Nanobody mutations against bacterial dTDP-4-dehydrorhamnose reductase

A loop asparagine marks this site on bacterial dTDP-4-dehydrorhamnose reductase: every CDR of the starting nanobody hydrogen-bonds to it. All structures here are predictions, and each binding outcome is computed from the modelled interface, not measured.

Target sequence: MGGEQAVQTVDDACLIFRTAWVYTLRTSAGSLRQSGFVNKVLDWARQQETLRVVSDQVANPTWARMLAEITAQVLARGEEYIHERAGLYHLAGGGFASRFEWARLILELDPNRHEQMVKELLPAPTSDFPTPARRPLFSALNCDKFAATFGLRLSAWEAALRMAMDVLK

Starting nanobody, numbered sequentially rather than by an antibody scheme: QVQLQESGGGLVQPGGSLRLSCAASGSIFRLDIMGWYRQAPGKQRELVAAISTSGSTYYADSVKGRFTISRDNAKNTVYLQMNSLKPEDTAVYYCTATSHEREEDYWGQGTQVTVSS

Predicted starting complex, target first:
Amino acid sequence: MGGEQAVQTVDDACLIFRTAWVYTLRTSAGSLRQSGFVNKVLDWARQQETLRVVSDQVANPTWARMLAEITAQVLARGEEYIHERAGLYHLAGGGFASRFEWARLILELDPNRHEQMVKELLPAPTSDFPTPARRPLFSALNCDKFAATFGLRLSAWEAALRMAMDVLK
Amino acid sequence: QVQLQESGGGLVQPGGSLRLSCAASGSIFRLDIMGWYRQAPGKQRELVAAISTSGSTYYADSVKGRFTISRDNAKNTVYLQMNSLKPEDTAVYYCTATSHEREEDYWGQGTQVTVSS
């Protein structure tokens, strides 16, 4: 698994949640921007008139707050419930996005859109950015097992991003 | 032992349509994501479209509005309806499938699509 996916262990005994493209947003007042794709796109948009973003890497943007909230809901059901359902689950934002589609919506939803210098957002293939390490192109996760087991699902990635940007305001 | 068999390729005039099919055999486990890549001569392989068992889809920008991916979960078969074909769509099209349980990706042998100008 590459750096774009993470494993989240819920307790000692049994629940492992594999997730993808987890993001946070900067906390309010006084905080420097943190690393991470969403914050980088916002920073790049204030520094450059043209952004090139890969369009052939695809996964599930996942808002960390919603991931934590859904995890808490599972834990609240109790230890016996959890032990009976031990195993590996995939848990990530609904739907799929390329990095390019993700960046496009970030810029659209930016609460300070008037500060942007960016005039063009252009798609690019991963091959335009040669690196020594290979990156997987399709890393999207299907979360149906989690949903069937717990009756819960994260929101579509677009809706979660909209909520995250609203909180930032 | 999962095998992916593509069909439906061929020669078509610009503006025409083709429907690709890909059936998976030998699988006793879920194929969580199925999709299509393509590779034109001298170019790198590119992702065209993908679909999950729940119907979530992805399309490359170059094919949005022209191509439609669908799947029949009971038959482990994925389809690509290709409309308004352009010479730039000429490529070998490869079916792919991913099993999260097995942590494996599977590839077909490919089917040629040629759009002659």

At the start, binder Asp32, Thr53 and His100 surround that residue, target Asn142. Target Phe138 rests against binder Ile33, Leu47 and Ala50, and target Phe96 against binder Ser52, Ser56 and Tyr58. Each round mutates the baseline, the best nanobody so far.

Round 1, p.Thr53Arg in CDR2, gives a far poorer predicted binder. Threonine hydrogen-bonds to target Asn142 and Asp144, whereas the mutant cannot be placed reliably. Arginine complements aspartate in charge, but is probably too long to replace a short hydroxyl group.

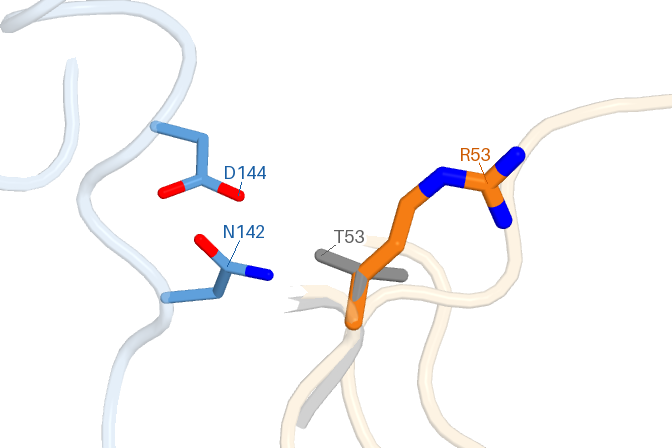
The p.Thr53Arg site, with the old side chain gray, the new one orange, and target Asn142 and Asp144 blue. Dashes in these pictures mark polar contacts in a single prediction; a bond that most other predictions lack is treated as absent in the text.

In round 2, p.Ser54Tyr, computed binding goes down sharply. This CDR2 serine only grazes target Asp144, so lost contacts hardly explain the drop. The ring may crowd the loop, but the mutant's placement is uncertain.

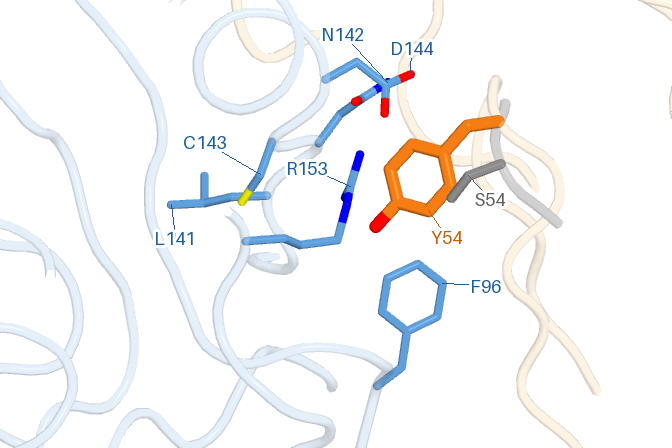
Mutation p.Ser54Tyr near target Phe96, Asn142 and Asp144.

Round 3, p.Tyr58Phe in CDR2, is predicted to improve binding and becomes the baseline. Removing the hydroxyl gives up a hydrogen bond to the backbone of target Ser55, while the ring stays against Val58 and Phe96 and adds Ser98. Aromatic packing seems to matter more here than that bond.

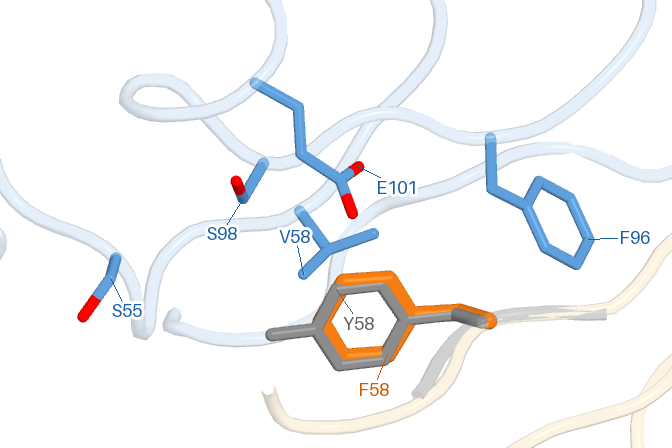
Mutation p.Tyr58Phe among target Ser55, Val58, Phe96 and Ser98.

With p.Ile33Val in round 4, predicted binding is greatly reduced. This CDR1 isoleucine lies against target Phe138, and the valine version has no dependable binding mode. Valine is still hydrophobic but one carbon smaller, suggesting that reach matters.

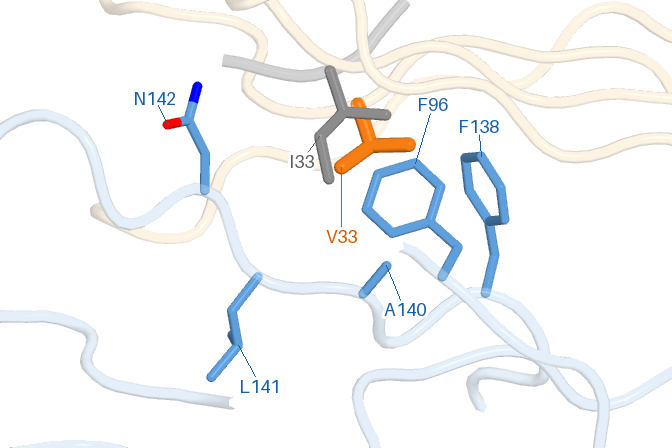
Mutation p.Ile33Val with target Phe96, Phe138 and Asn142.

Round 5, p.Ile33Arg, is predicted to impair binding severely. The model no longer settles on a complex. Arginine has ample length, but presumably brings an unpaired charge to target Phe138, where isoleucine offers a nonpolar surface.

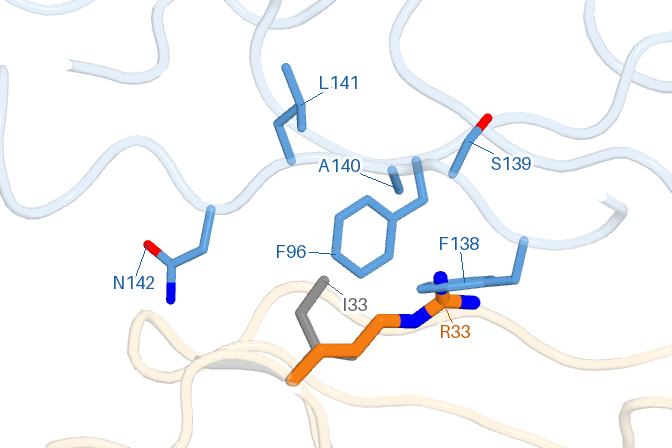
Mutation p.Ile33Arg, laid onto the baseline pose, beside target Phe96 and Phe138.

Round 6 tests p.His100Ser in CDR3, and computed binding goes far down. Histidine contacts target His90, Leu141 and Asn142 and hydrogen-bonds to the Asn142 backbone. The mutant's position is unresolved; serine is probably too short to span that gap.

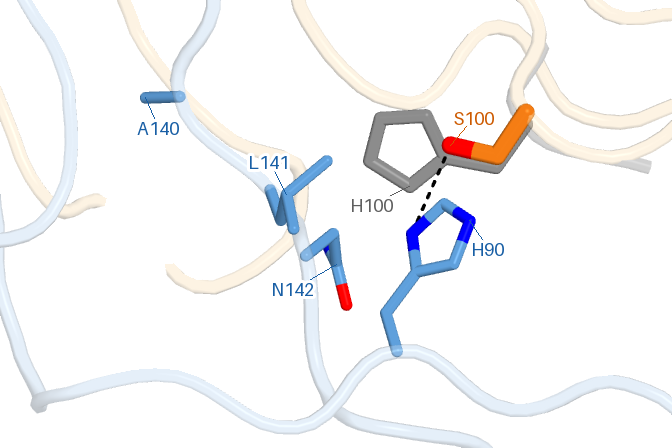
Mutation p.His100Ser facing target His90, Leu141 and Asn142.

The round 7 mutant, p.Thr57Pro, is a much poorer predicted binder. Threonine only brushes target Phe96, yet proline leaves no trustworthy complex. The contacts do not explain this, though proline's rigid backbone and missing amide hydrogen could distort CDR2.

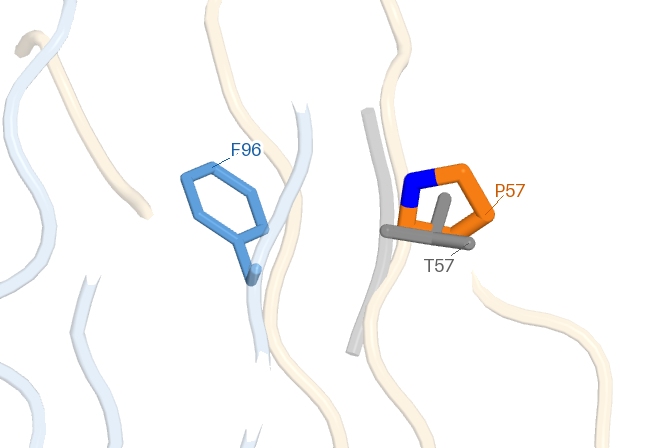
Mutation p.Thr57Pro next to target Phe96.

In round 8, p.Ser56Asp in CDR2, predicted binding is improved, and the mutation joins p.Tyr58Phe in the baseline. Serine touches target Phe96; aspartate keeps that contact and extends to Gly95. No salt bridge appears, so fuller coverage of this loop is a likelier cause than charge pairing.

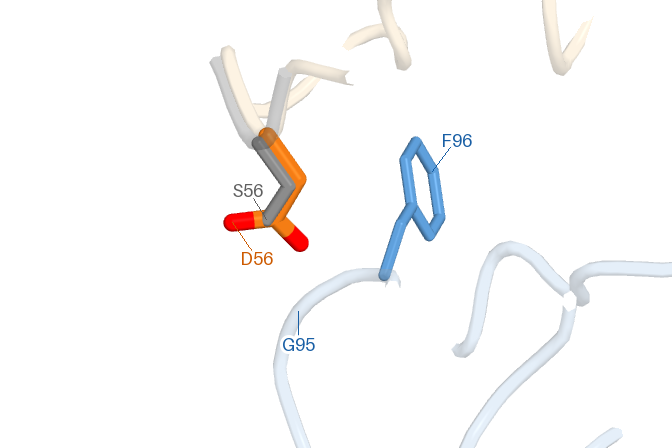
Mutation p.Ser56Asp alongside target Gly95 and Phe96.

Round 9, p.Ser99Asn, leaves predicted binding essentially unchanged. Neither side chain at this CDR3 position holds a persistent contact with the target, which fits the indifference. The baseline keeps serine.

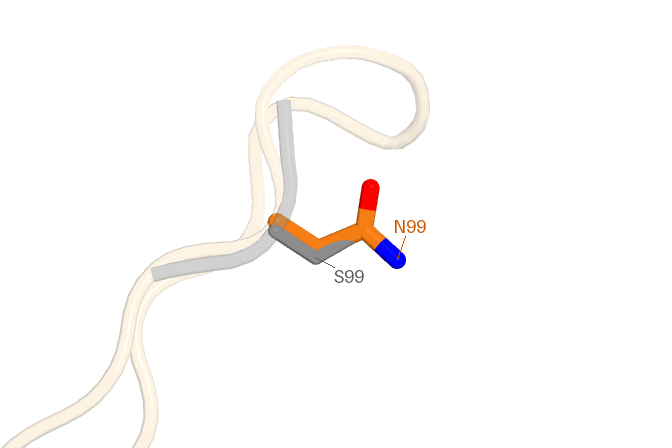
Mutation p.Ser99Asn, with no target residue close enough to draw.

Round 10 repeats p.His100Ser on the baseline that now carries Asp56, and predicted binding is again greatly reduced. This time the contacts can be read. Serine only skims target His90 and loses Leu141 and Asn142, and the backbone hydrogen bond from binder Asp32 to Asn142 also goes. Elsewhere, binder Tyr37 meets target Leu137, binder Phe58 meets target Glu101, and binder Asp61 forms a salt bridge with target Arg104. The nanobody appears to shift, and the new contacts do not compensate.

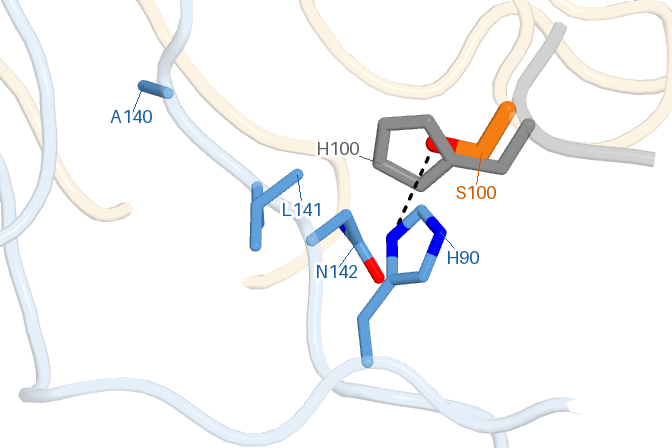
Mutation p.His100Ser with target His90, Ala140, Leu141 and Asn142.

Round 11, p.Thr53Ile, yields a far poorer predicted binder, with no reliable placement. Isoleucine is branched like threonine, but its side chain cannot hydrogen-bond to target Asn142 or Asp144. Together with round 1, this suggests the position needs both small size and polarity.

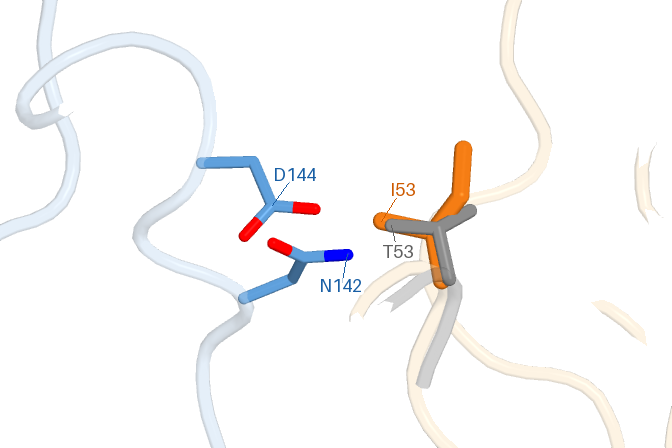
Mutation p.Thr53Ile, laid onto the baseline pose, by target Asn142 and Asp144.

With p.His100Gln in round 12, computed binding goes up, and the baseline takes on glutamine. It drops histidine's contact with target Leu141 but retains His90, Asn142 and the hydrogen bond to the Asn142 backbone. Binder Ile33 now also touches Asn142. Glutamine offers a donor at about histidine's reach, and its flexibility may allow a closer fit.

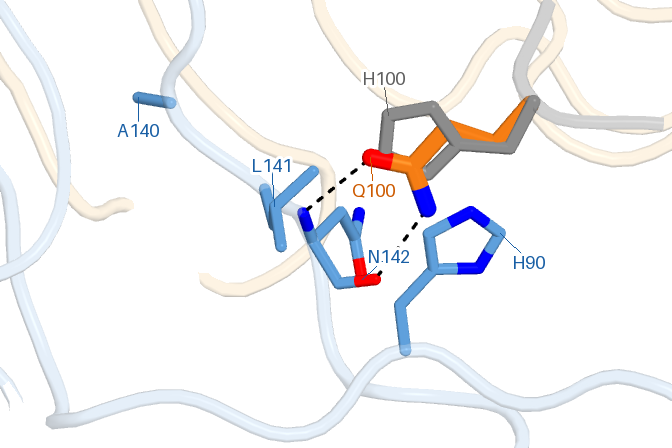
Mutation p.His100Gln near target His90, Leu141 and Asn142.

Round 13, p.Asp56Gly, is predicted to impair binding heavily. Aspartate covers target Gly95 and Phe96, whereas glycine scarcely reaches Phe96. Binder Ile33 also loses contact with target Phe96 and Asn142, so removing the side chain, or freeing the backbone, may loosen the fit beyond CDR2.

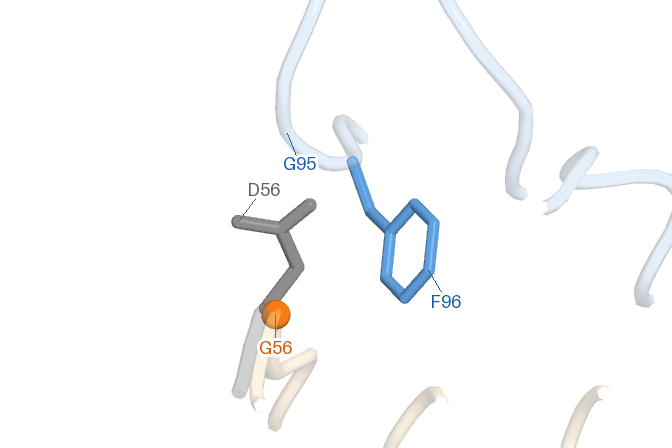
Mutation p.Asp56Gly beside target Gly95 and Phe96.

In round 14, p.Phe58Arg, computed binding goes down steeply. Phenylalanine sits against target Val58, Phe96 and Ser98, while the mutant finds no convincing arrangement. Although target Glu101 is nearby, a flexible, charged chain seems a poor substitute for a ring on this largely nonpolar patch.

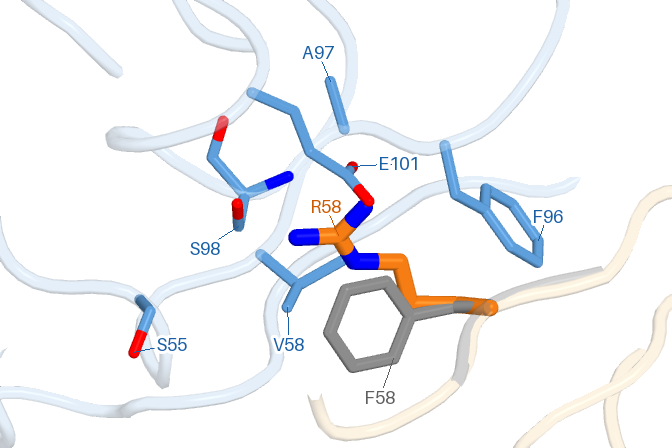
Mutation p.Phe58Arg, laid onto the baseline pose, among target Val58, Phe96, Ser98 and Glu101.

Round 15, p.Gln100Arg, produces a much poorer predicted binder. Glutamine's fit against target His90 and Asn142 gives way to an uncertain complex. Arginine can donate hydrogen bonds, but its length and charge probably do not suit the space that histidine and glutamine fill.

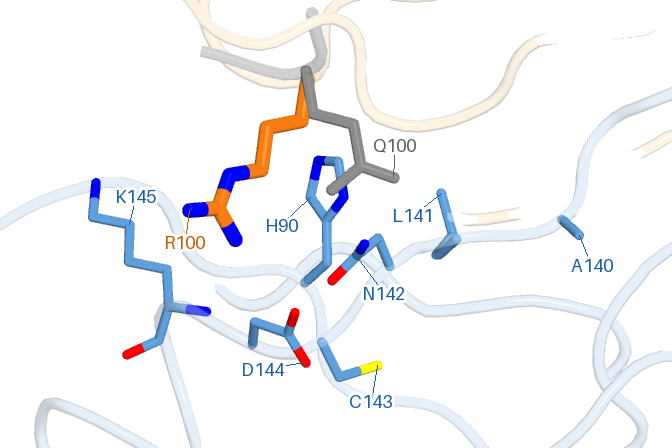
Mutation p.Gln100Arg with target His90, Asn142, Asp144 and Lys145.

The best design is p.Ser56Asp + p.Tyr58Phe + p.His100Gln, a far better predicted binder than the start, with a confidently modelled interface.

Final sequence: QVQLQESGGGLVQPGGSLRLSCAASGSIFRLDIMGWYRQAPGKQRELVAAISTSGDTFYADSVKGRFTISRDNAKNTVYLQMNSLKPEDTAVYYCTATSQEREEDYWGQGTQVTVSS

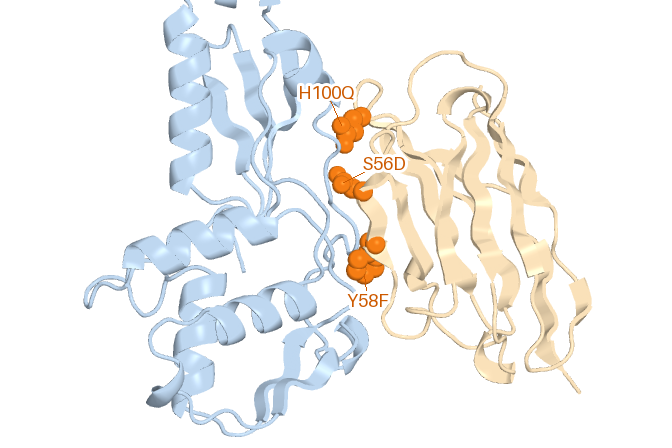
The whole final complex, target pale blue and binder pale orange, with side chains that differ from the start as orange spheres.

Around target Asn142, the predictions favor polar side chains of matched length: binder Thr53, whose hydroxyl also reaches target Asp144, and a medium-length donor at binder position 100, preferably glutamine, alongside the backbone hydrogen bond from binder Asp32. Around target Phe96 and Phe138, they favor close packing, with isoleucine at binder position 33, aspartate over serine or glycine at 56, and phenylalanine over tyrosine at 58. Salt bridges join binder Arg30, Lys64 and Glu103 to target Asp144, Glu101 and Arg18, respectively, though no round tests them.

The predictions disfavor shortening binder residues 33, 56 or 100, replacing the threonine at 53 with isoleucine, and placing tyrosine at 54 or proline at 57. They also disfavor arginine at 33, 53, 58 and 100, even where an acidic target residue lies close by.